# Swaps in an antibody Fv against a KTSC domain-containing protein

The target is a KTSC domain-containing protein from a marine sediment metagenome.

Target sequence: MTIKEFEIQYALGSLSEYTKDQLAYDSDTSKGILIILSTDKNYSIRYRVAGNFNTPKEVLTKLSVDKDWYVKWRAIRHMSGDLNK

Starting Fv, numbered sequentially along each chain: VH: EVQLVESGGALVQPGRSLRLSCAASGFTFSRSEMHWVRQAPGKGLEWVSGIGDGGGYRGYADSVKGRFTISRDNAKNSLYLQVNSLRAEDTALYYCVKDQFFYDRRLGLADYEVYWGQGTLVTVSS VL: DIVMTQFPLSLPVTPGEPASISCRSSQSLQLSPDFIFLDWYLQKPGQSPQLLIYLVSKRASGVPDRFSGSGSGTDFTLKISRVEAEDVGVYYCMQELYTNTFGQGTRLEIK

Modelled complex:
Amino acid sequence: MTIKEFEIQYALGSLSEYTKDQLAYDSDTSKGILIILSTDKNYSIRYRVAGNFNTPKEVLTKLSVDKDWYVKWRAIRHMSGDLNK
Amino acid sequence: EVQLVESGGALVQPGRSLRLSCAASGFTFSRSEMHWVRQAPGKGLEWVSGIGDGGGYRGYADSVKGRFTISRDNAKNSLYLQVNSLRAEDTALYYCVKDQFFYDRRLGLADYEVYWGQGTLVTVSS
Amino acid sequence: DIVMTQFPLSLPVTPGEPASISCRSSQSLQLSPDFIFLDWYLQKPGQSPQLLIYLVSKRASGVPDRFSGSGSGTDFTLKISRVEAEDVGVYYCMQELYTNTFGQGTRLEIK
Repeated sequence: MTIKEFEIQYALGSLSEYTKDQLAYDSDTSKGILIILSTDKNYSIRYRVAGNFNTPKEVLTKLSVDKDWYVKWRAIRHMSGDLNK
Repeated sequence: EVQLVESGGALVQPGRSLRLSCAASGFTFSRSEMHWVRQAPGKGLEWVSGIGDGGGYRGYADSVKGRFTISRDNAKNSLYLQVNSLRAEDTALYYCVKDQFFYDRRLGLADYEVYWGQGTLVTVSS
Repeated sequence: DIVMTQFPLSLPVTPGEPASISCRSSQSLQLSPDFIFLDWYLQKPGQSPQLLIYLVSKRASGVPDRFSGSGSGTDFTLKISRVEAEDVGVYYCMQELYTNTFGQGTRLEIK
């Protein structure tokens, strides 16, 4: 799914929670899609973004102060690893 | 049902390298956080390295940073630990560990599952 | 790394008596008011370790209710209300907030 196609479908609210979870999990998902999903209202999606290898450092920093403790914890652990970007 | 089978441990000289493997079955490997924990003979547990299910978390104990590399192959349900520049103090039984935290805010559920393999022995001796 | 310090390191007990093991972390393990990332493990002789307690006080599946955990911030306690012979082994606290770190272990023995 291209970033442009994703932006349209996301704005329309036509993406299922399952599809968003799969995109947030997938190691091939573009940074642009991950940035958008990092602000999703569903904490589970933000949790998946916090654990994705390709998630930008700036996004991880924002997620490390997320209102949801589960998202915060995931982001903090990701940032603490030696291979964080 | 959950099975974790480690392999690759051997007797080696200092400065050599090994690749440890863990074959996993009986659970969704790709959705589990995986770890290596070691125990030197007669000593306590030492966490060595961990890798997240999304690949974004890769952590190492200070004692192994720069020498050890954790990786996973989700298609093969396998966890790996490349152990380089081995020292006598790396002599230990190396455990493969699966953990998975279940959290559902609607149900107020927090549950934690942890499973350990039998270990593979690495002996570093001149 | 977060340093985890256990005491005592050796704990001889009489069967049927209570036991208490302390764990201290070098920094707070508390991420929010309700979530503190401290776990306890037991390694029985000749066995792989097993999870006893997670998130300070939650018993893992199959763990008897004579085991209880408490604490906050940097100070944590595992209690066994009445020690049984099968409780012999080495008890470890572990933090999972940043990476993972075990304490040195407390060897519980029947005297």

Nothing here is measured; all structures and effects on binding are model predictions.

## VH Gly56Arg, VL Ser32Asn

The backbone of VH Gly56, in CDR-H2, hydrogen-bonds to target Gly51 and His78, while VL Ser32 grazes target Trp69. Following these swaps, the target is predicted to be bound less well than by the starting design, which remains the reference. VH Arg56 reaches target Asn52, Phe53 and Thr55, and VL Asn32 packs on Trp69. However, backbone bonds to target Tyr25, Phe53 and Arg77 disappear elsewhere, probably outweighing the gains.

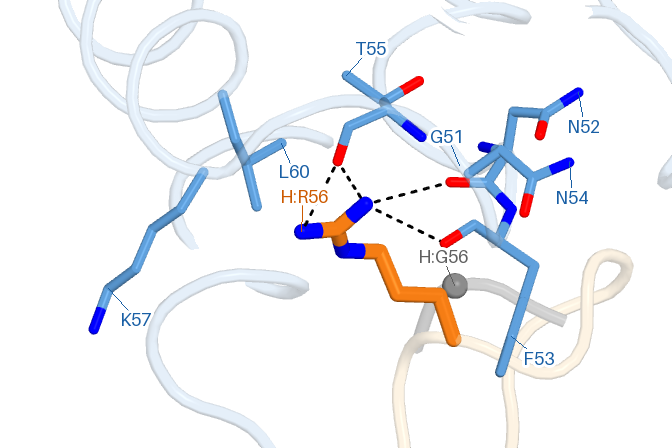
VH Gly56Arg near target Gly51, Asn52, Phe53 and Thr55, with the old side chain gray, the new one orange and target residues blue. Each close-up shows one of several predicted models, with close polar atoms joined by dashes; only those that persist from model to model count as bonds in the text.

## VH Ser30Thr, Glu33Ile, Gly54Ala, Gly55Asn

VH Ser30 and Gly54 make backbone bonds to target Tyr25 and Phe53 respectively, VH Glu33 pairs with target Arg77, and VH Gly55 makes little contact. Compared with the reference, this mutant shows a large predicted loss of affinity. No reliable pose emerges, though removing an acid beside the target's arginines is a plausible cost.

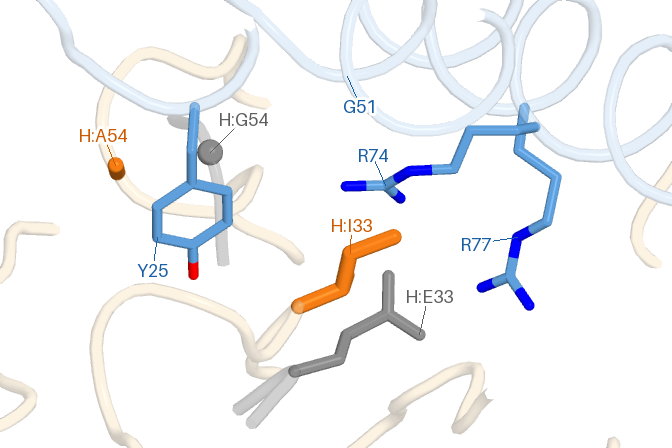
VH Gly54Ala and Glu33Ile with target Tyr25, Gly51, Arg74 and Arg77.

## VH Ser30Glu, VL Phe37Tyr

VH Ser30 bonds to target Tyr25, and VL Phe37, in CDR-L1, packs against target Trp69 and Trp73. With the reference as baseline, the pair sharply lowers computed affinity. The complex is too uncertain to show whether the added charge or the hydroxyl is responsible.

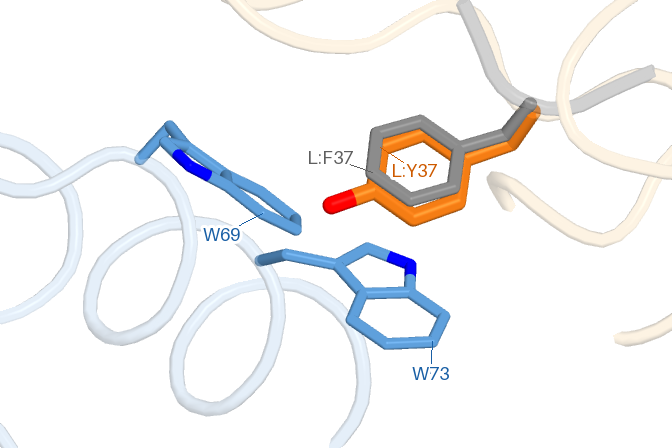
VL Phe37Tyr laid onto the earlier pose, beside target Trp69 and Trp73.

## VH Gly54Leu, Asp104Asn, Arg105Trp, VL Phe37Pro

VH Gly54 bonds to target Phe53, and VL Phe37 covers target Trp69 and Trp73. In CDR-H3, VH Asp104 brushes target Tyr43, while VH Arg105 contacts Tyr43 and pairs with Asp68. In simulations, the mutant is predicted to bind less favorably than the reference. VH Leu54 packs on target Tyr25 and Gly51, but VH Trp105 has no salt bridge and VL Pro37 no stable contact, both likely costs.

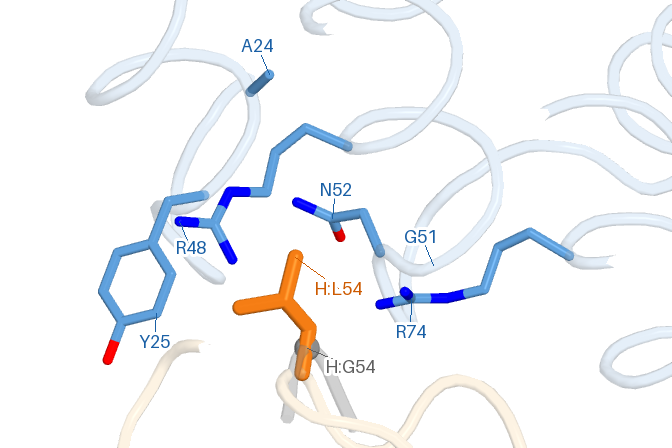
VH Gly54Leu near target Tyr25, Arg48 and Gly51.

## VH Gly56Val, Tyr103Phe, VL Phe37Trp

Alongside VH Gly56 and VL Phe37, this mutant changes VH Tyr103, which packs on target Tyr43, Trp69 and Tyr70 and hydrogen-bonds to Trp69. The swaps are predicted to hurt binding badly. There is no dependable pose, although branched valine may strain a backbone shape that glycine adopts easily.

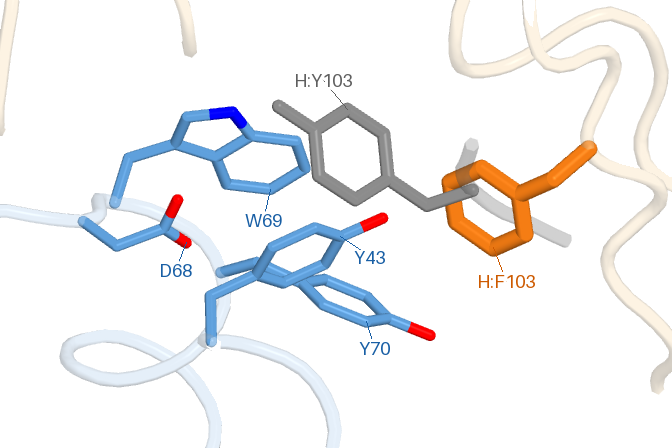
VH Tyr103Phe laid onto the earlier pose, among target Tyr43, Asp68, Trp69 and Tyr70.

## VH Glu33Asp, Phe101Leu

VH Glu33, in CDR-H1, pairs with target Arg77, and VH Phe101 packs on target Trp69, Tyr70 and Trp73. This mutant is a stronger predicted binder and becomes the reference. VH Asp33 switches to target Arg74, while VH Leu101 keeps both tryptophans and a backbone bond to Tyr70. Shorter side chains of similar chemistry may fit better, though neither swap is tested alone.

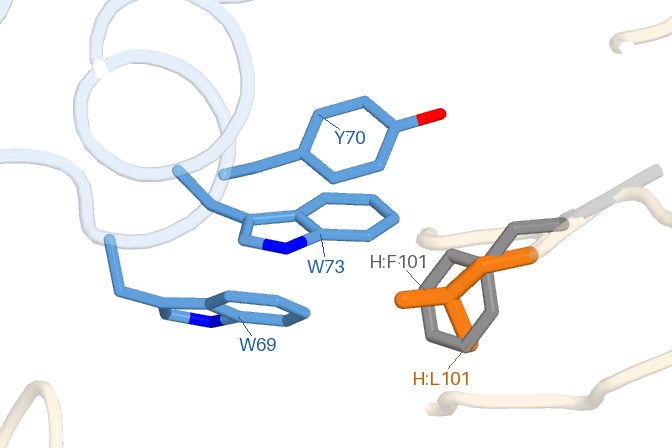
VH Phe101Leu against target Trp69, Tyr70 and Trp73.

## VL Ser32Lys, Asn100Arg

VL Ser32 skims target Trp69, and VL Asn100, in CDR-L3, hydrogen-bonds to target Arg77. Following these swaps, the target is expected to be bound far less well than by the reference. VL Lys32 packs on Trp69, but VL Arg100 trades the hydrogen bond for a positive charge beside Arg77, suggesting repulsion.

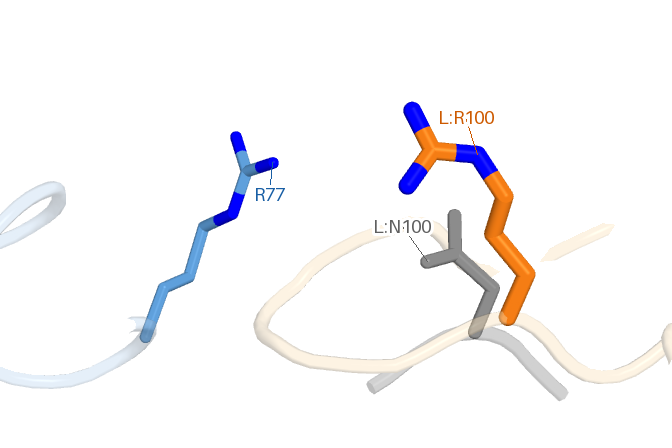
VL Asn100Arg beside target Arg77.

## VH Tyr103Lys, VL Pro33Gln

VH Tyr103 lies against target Tyr43, Trp69 and Tyr70, hydrogen-bonding to the first two; VL Pro33 has no lasting contact. Relative to the reference, the mutant loses computed affinity. VH Lys103 keeps the packing and pairs with target Asp68, but its hydrogen bonds go, as do backbone bonds from VH Leu101 and Arg105. Those losses may matter, or VL Gln33 may loosen its loop without touching the target.

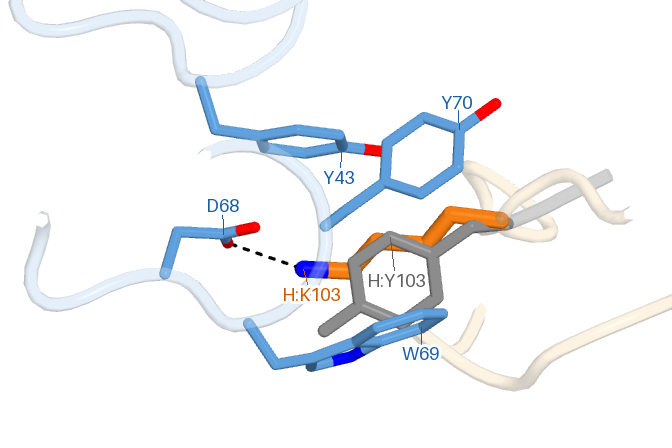
VH Tyr103Lys among target Tyr43, Asp68, Trp69 and Tyr70.

## VH Tyr57Arg, VL Leu97Tyr

VH Tyr57 packs on target Arg77, His78 and Gly81, and VL Leu97 makes a backbone bond to target Trp73. Against the reference, the swaps greatly lower predicted affinity. The pose shifts: VH Arg57 leaves Arg77, VL Tyr97 scarcely meets the target, and CDR-H2 loses backbone bonds to target Gly51 and Phe53. A cation probably suits this basic patch poorly.

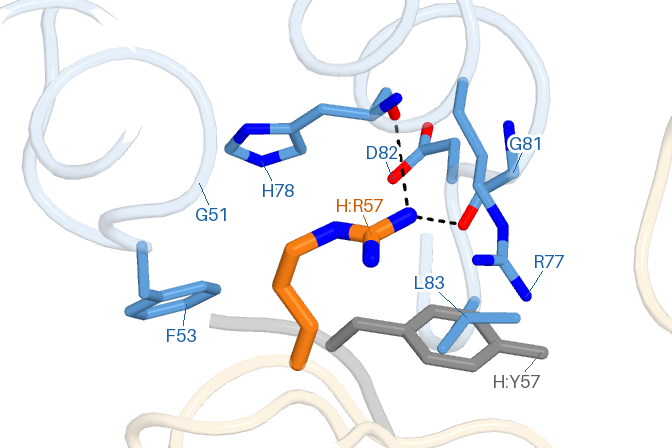
VH Tyr57Arg near target Phe53, Arg77, His78 and Gly81, with the old binder laid onto the new pose.

## VH Ser30Gly, Tyr57His, Tyr103Leu, VL Tyr98Asn

Besides VH Ser30, three contacting tyrosines change: VH Tyr57 on target Arg77 and His78, VH Tyr103 on the aromatic patch around target Trp69, and VL Tyr98 on target Ile76 and Ser80. In simulations, the mutant is expected to bind far less favorably than the reference. It has no trustworthy pose, perhaps because so much packing surface goes at once.

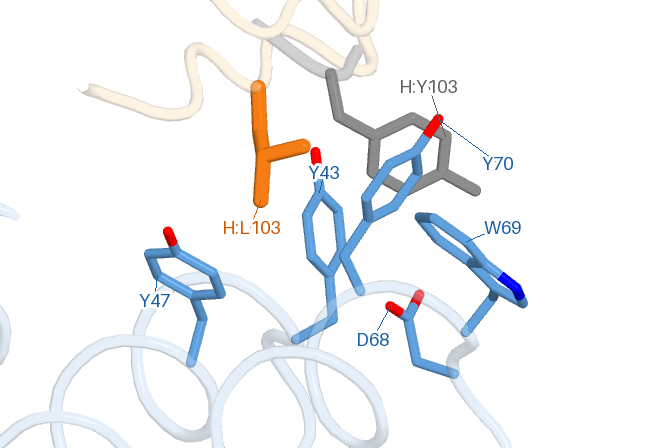
VH Tyr103Leu with target Tyr43, Trp69 and Tyr70.

## VH Ser30Ile, Asp33Gly, Arg58Leu

VH Ser30 bonds to target Tyr25, VH Asp33 pairs with target Arg74, and VH Arg58 now only grazes target Gly81. The combination is predicted to hurt binding severely. Its pose is unresolved, but as with VH Glu33Ile, losing the acid may contribute.

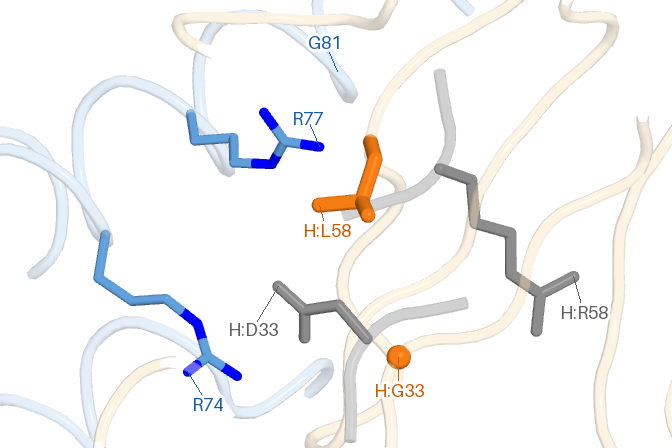
VH Arg58Leu and Asp33Gly with target Arg74, Arg77 and Gly81.

## VH His35Gln, Tyr57Thr

VH His35 lightly touches target Arg77, while VH Tyr57 spans target Arg77, His78 and Gly81. This mutant is a much weaker predicted binder than the reference. VH Gln35 stays marginal, VH Thr57 reaches only His78, and backbone bonds to target Gly51 and Phe53 vanish. Threonine seems too small to brace the loop.

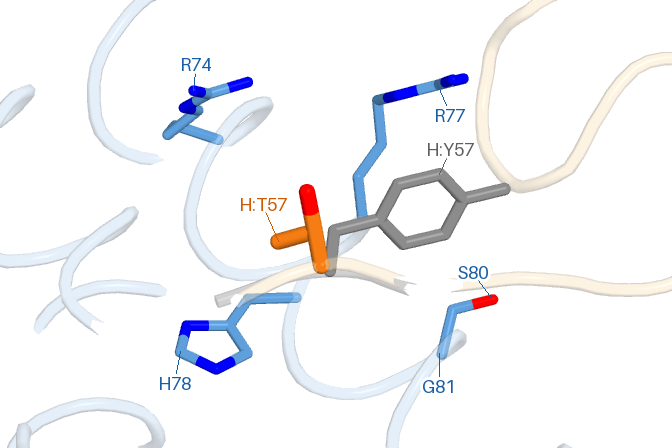
VH Tyr57Thr near target Arg77, His78 and Gly81.

## VH Gly54Asn, Tyr103Lys, Glu113Asp, VL Ser32Gly

VH Gly54 bonds to target Phe53, and VH Tyr103 contacts target Tyr43, Trp69 and Tyr70. VH Glu113 and VL Ser32 make little or no contact. Following these swaps, the target is predicted to be bound better, and the mutant becomes the reference.

VH Asn54 packs on target Tyr25 and hydrogen-bonds to its backbone. VH Lys103 now meets target Trp73 and Tyr70, while VH Asp113 and VL Gly32 stay clear. The asparagine's amide is a plausible source of the gain. Since VH Tyr103Lys also appears in a mutant predicted to be weaker, its own effect is unclear.

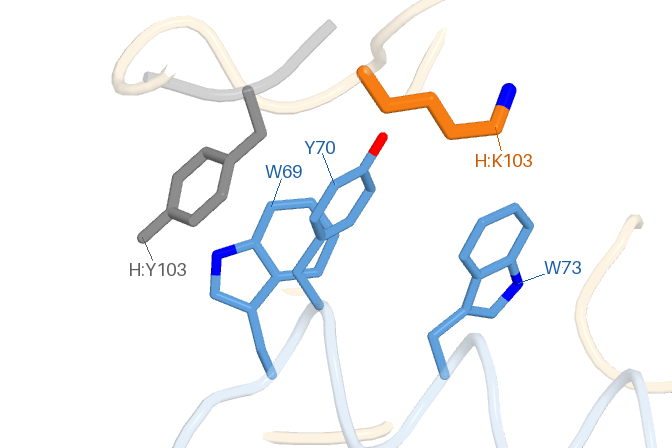
VH Tyr103Lys by target Trp69, Tyr70 and Trp73, with the old binder laid onto the new pose.

## VH Ser30Asp, Gly56Pro, Arg58Lys, Phe102Leu

Backbone bonds link VH Ser30 to target Tyr25, VH Gly56 to target His78 and Lys85, and VH Arg58 to target Asp82. VH Phe102 brushes target Arg48 and Tyr70. Compared with the reference, the mutant shows a steep drop in computed affinity. No convincing pose forms; proline, being rigid and lacking a backbone NH, may distort CDR-H2.

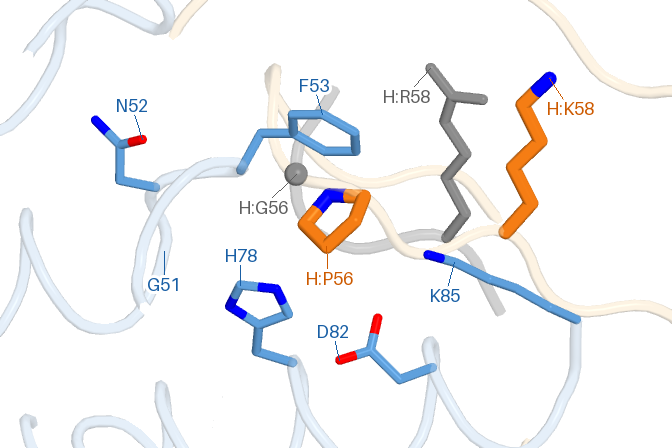
VH Gly56Pro and Arg58Lys with target His78, Asp82 and Lys85.

## VH Gly55Tyr, VL Phe35Tyr, Tyr98Asp

VH Gly55 skims target Phe53, VL Phe35 packs on target Trp69, and VL Tyr98 packs on target Ile76. With the reference as baseline, the swaps lower predicted affinity substantially. VH Tyr55 packs on Phe53 and VL Tyr35 adds a hydrogen bond to Trp69, but VL Asp98 abandons Ile76. A small, charged side chain likely makes a poor partner for isoleucine.

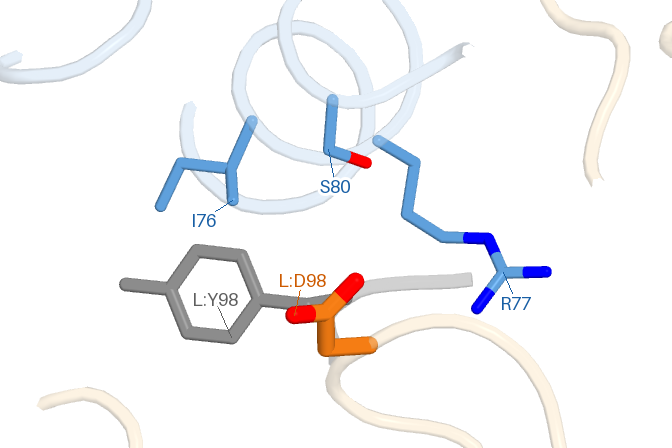
VL Tyr98Asp near target Ile76, Arg77 and Ser80.

## VH Tyr57Trp, VL Phe35Lys, Glu96Asn

VH Tyr57 rests on target Arg77, His78 and Gly81, and VL Phe35 on target Trp69. The VL Glu96 backbone bonds to target Trp73 and Arg77. In simulations, the mutant is predicted to bind much less favorably than the reference. Most of these contacts survive, but backbone bonds to target Asp82 and Lys85 go. Tryptophan's bulk or the missing acid could matter, though the contacts hardly explain so large a drop.

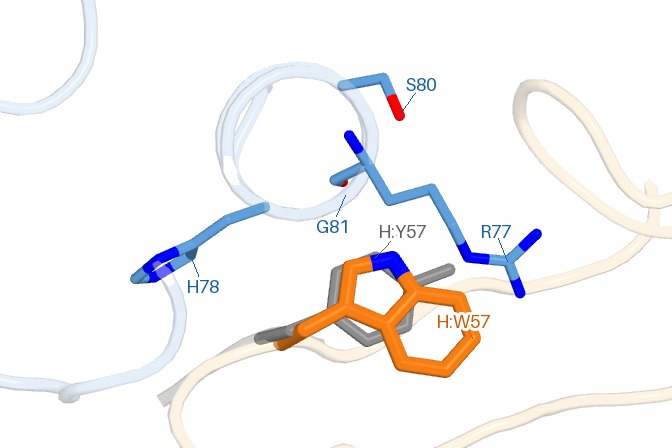
VH Tyr57Trp against target Arg77, His78 and Gly81.

## VH Gly52Asn, Gly108Asn, VL Phe35Lys

Neither VH glycine contacts the target consistently, while VL Phe35 packs on target Trp69. The swaps are predicted to help binding, and the mutant becomes the reference. VH Asn52 hydrogen-bonds to the backbone of target Gly51, and VH Tyr57 gains contacts with Gly51 and Arg74, suggesting a better seated CDR-H2. VH Asn108 makes no stable contact. VL Lys35 stays on Trp69, as it does in the previous mutant, so it cannot simply be credited.

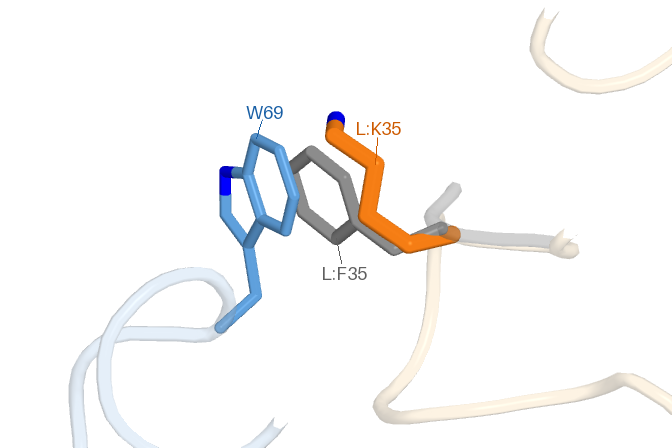
VL Phe35Lys beside target Trp69.

## The final design and the target's preferences

This last mutant is the best overall, predicted to bind far better than the start, with a confidently modelled interface. It carries VH Glu33Asp, Gly52Asn, Gly54Asn, Phe101Leu, Tyr103Lys, Gly108Asn and Glu113Asp, plus VL Ser32Gly and Phe35Lys.

Final Fv: VH: EVQLVESGGALVQPGRSLRLSCAASGFTFSRSDMHWVRQAPGKGLEWVSGINDNGGYRGYADSVKGRFTISRDNAKNSLYLQVNSLRAEDTALYYCVKDQLFKDRRLNLADYDVYWGQGTLVTVSS VL: DIVMTQFPLSLPVTPGEPASISCRSSQSLQLGPDKIFLDWYLQKPGQSPQLLIYLVSKRASGVPDRFSGSGSGTDFTLKISRVEAEDVGVYYCMQELYTNTFGQGTRLEIK

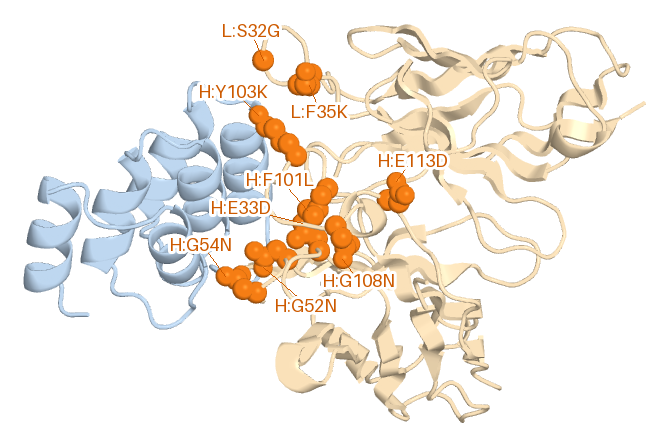
The final complex, with the target pale blue, the binder pale orange and side chains that differ from the start as orange spheres.

The predictions favor acids facing target Arg48 and Arg74, supplied by VH Asp33, Asp53 and Asp104, and a neutral hydrogen-bonding partner for Arg77 in VL Asn100. VH Asn52 and Asn54 offer amides to the backbone at target Gly51 and Tyr25. At the edges, VH Arg31, Lys65 and Lys103 pair with target Asp21, Asp82 and Asp68 respectively.

Target Trp69, Tyr70 and Trp73 favor nonpolar cover, from VH Phe102, VL Leu31 and Phe37, and the long stems of VH Lys103 and VL Lys35. VH Tyr57 suits target Arg77 and His78, and VL Tyr98 suits Ile76.

Every mutant altering VH Ser30, Gly56 or Tyr57, or VL Phe37 or Tyr98, is predicted to be weaker, although always alongside other swaps. The predictions favor keeping those residues, retaining an acid at VH position 33, and avoiding new positive charge beside target Arg77.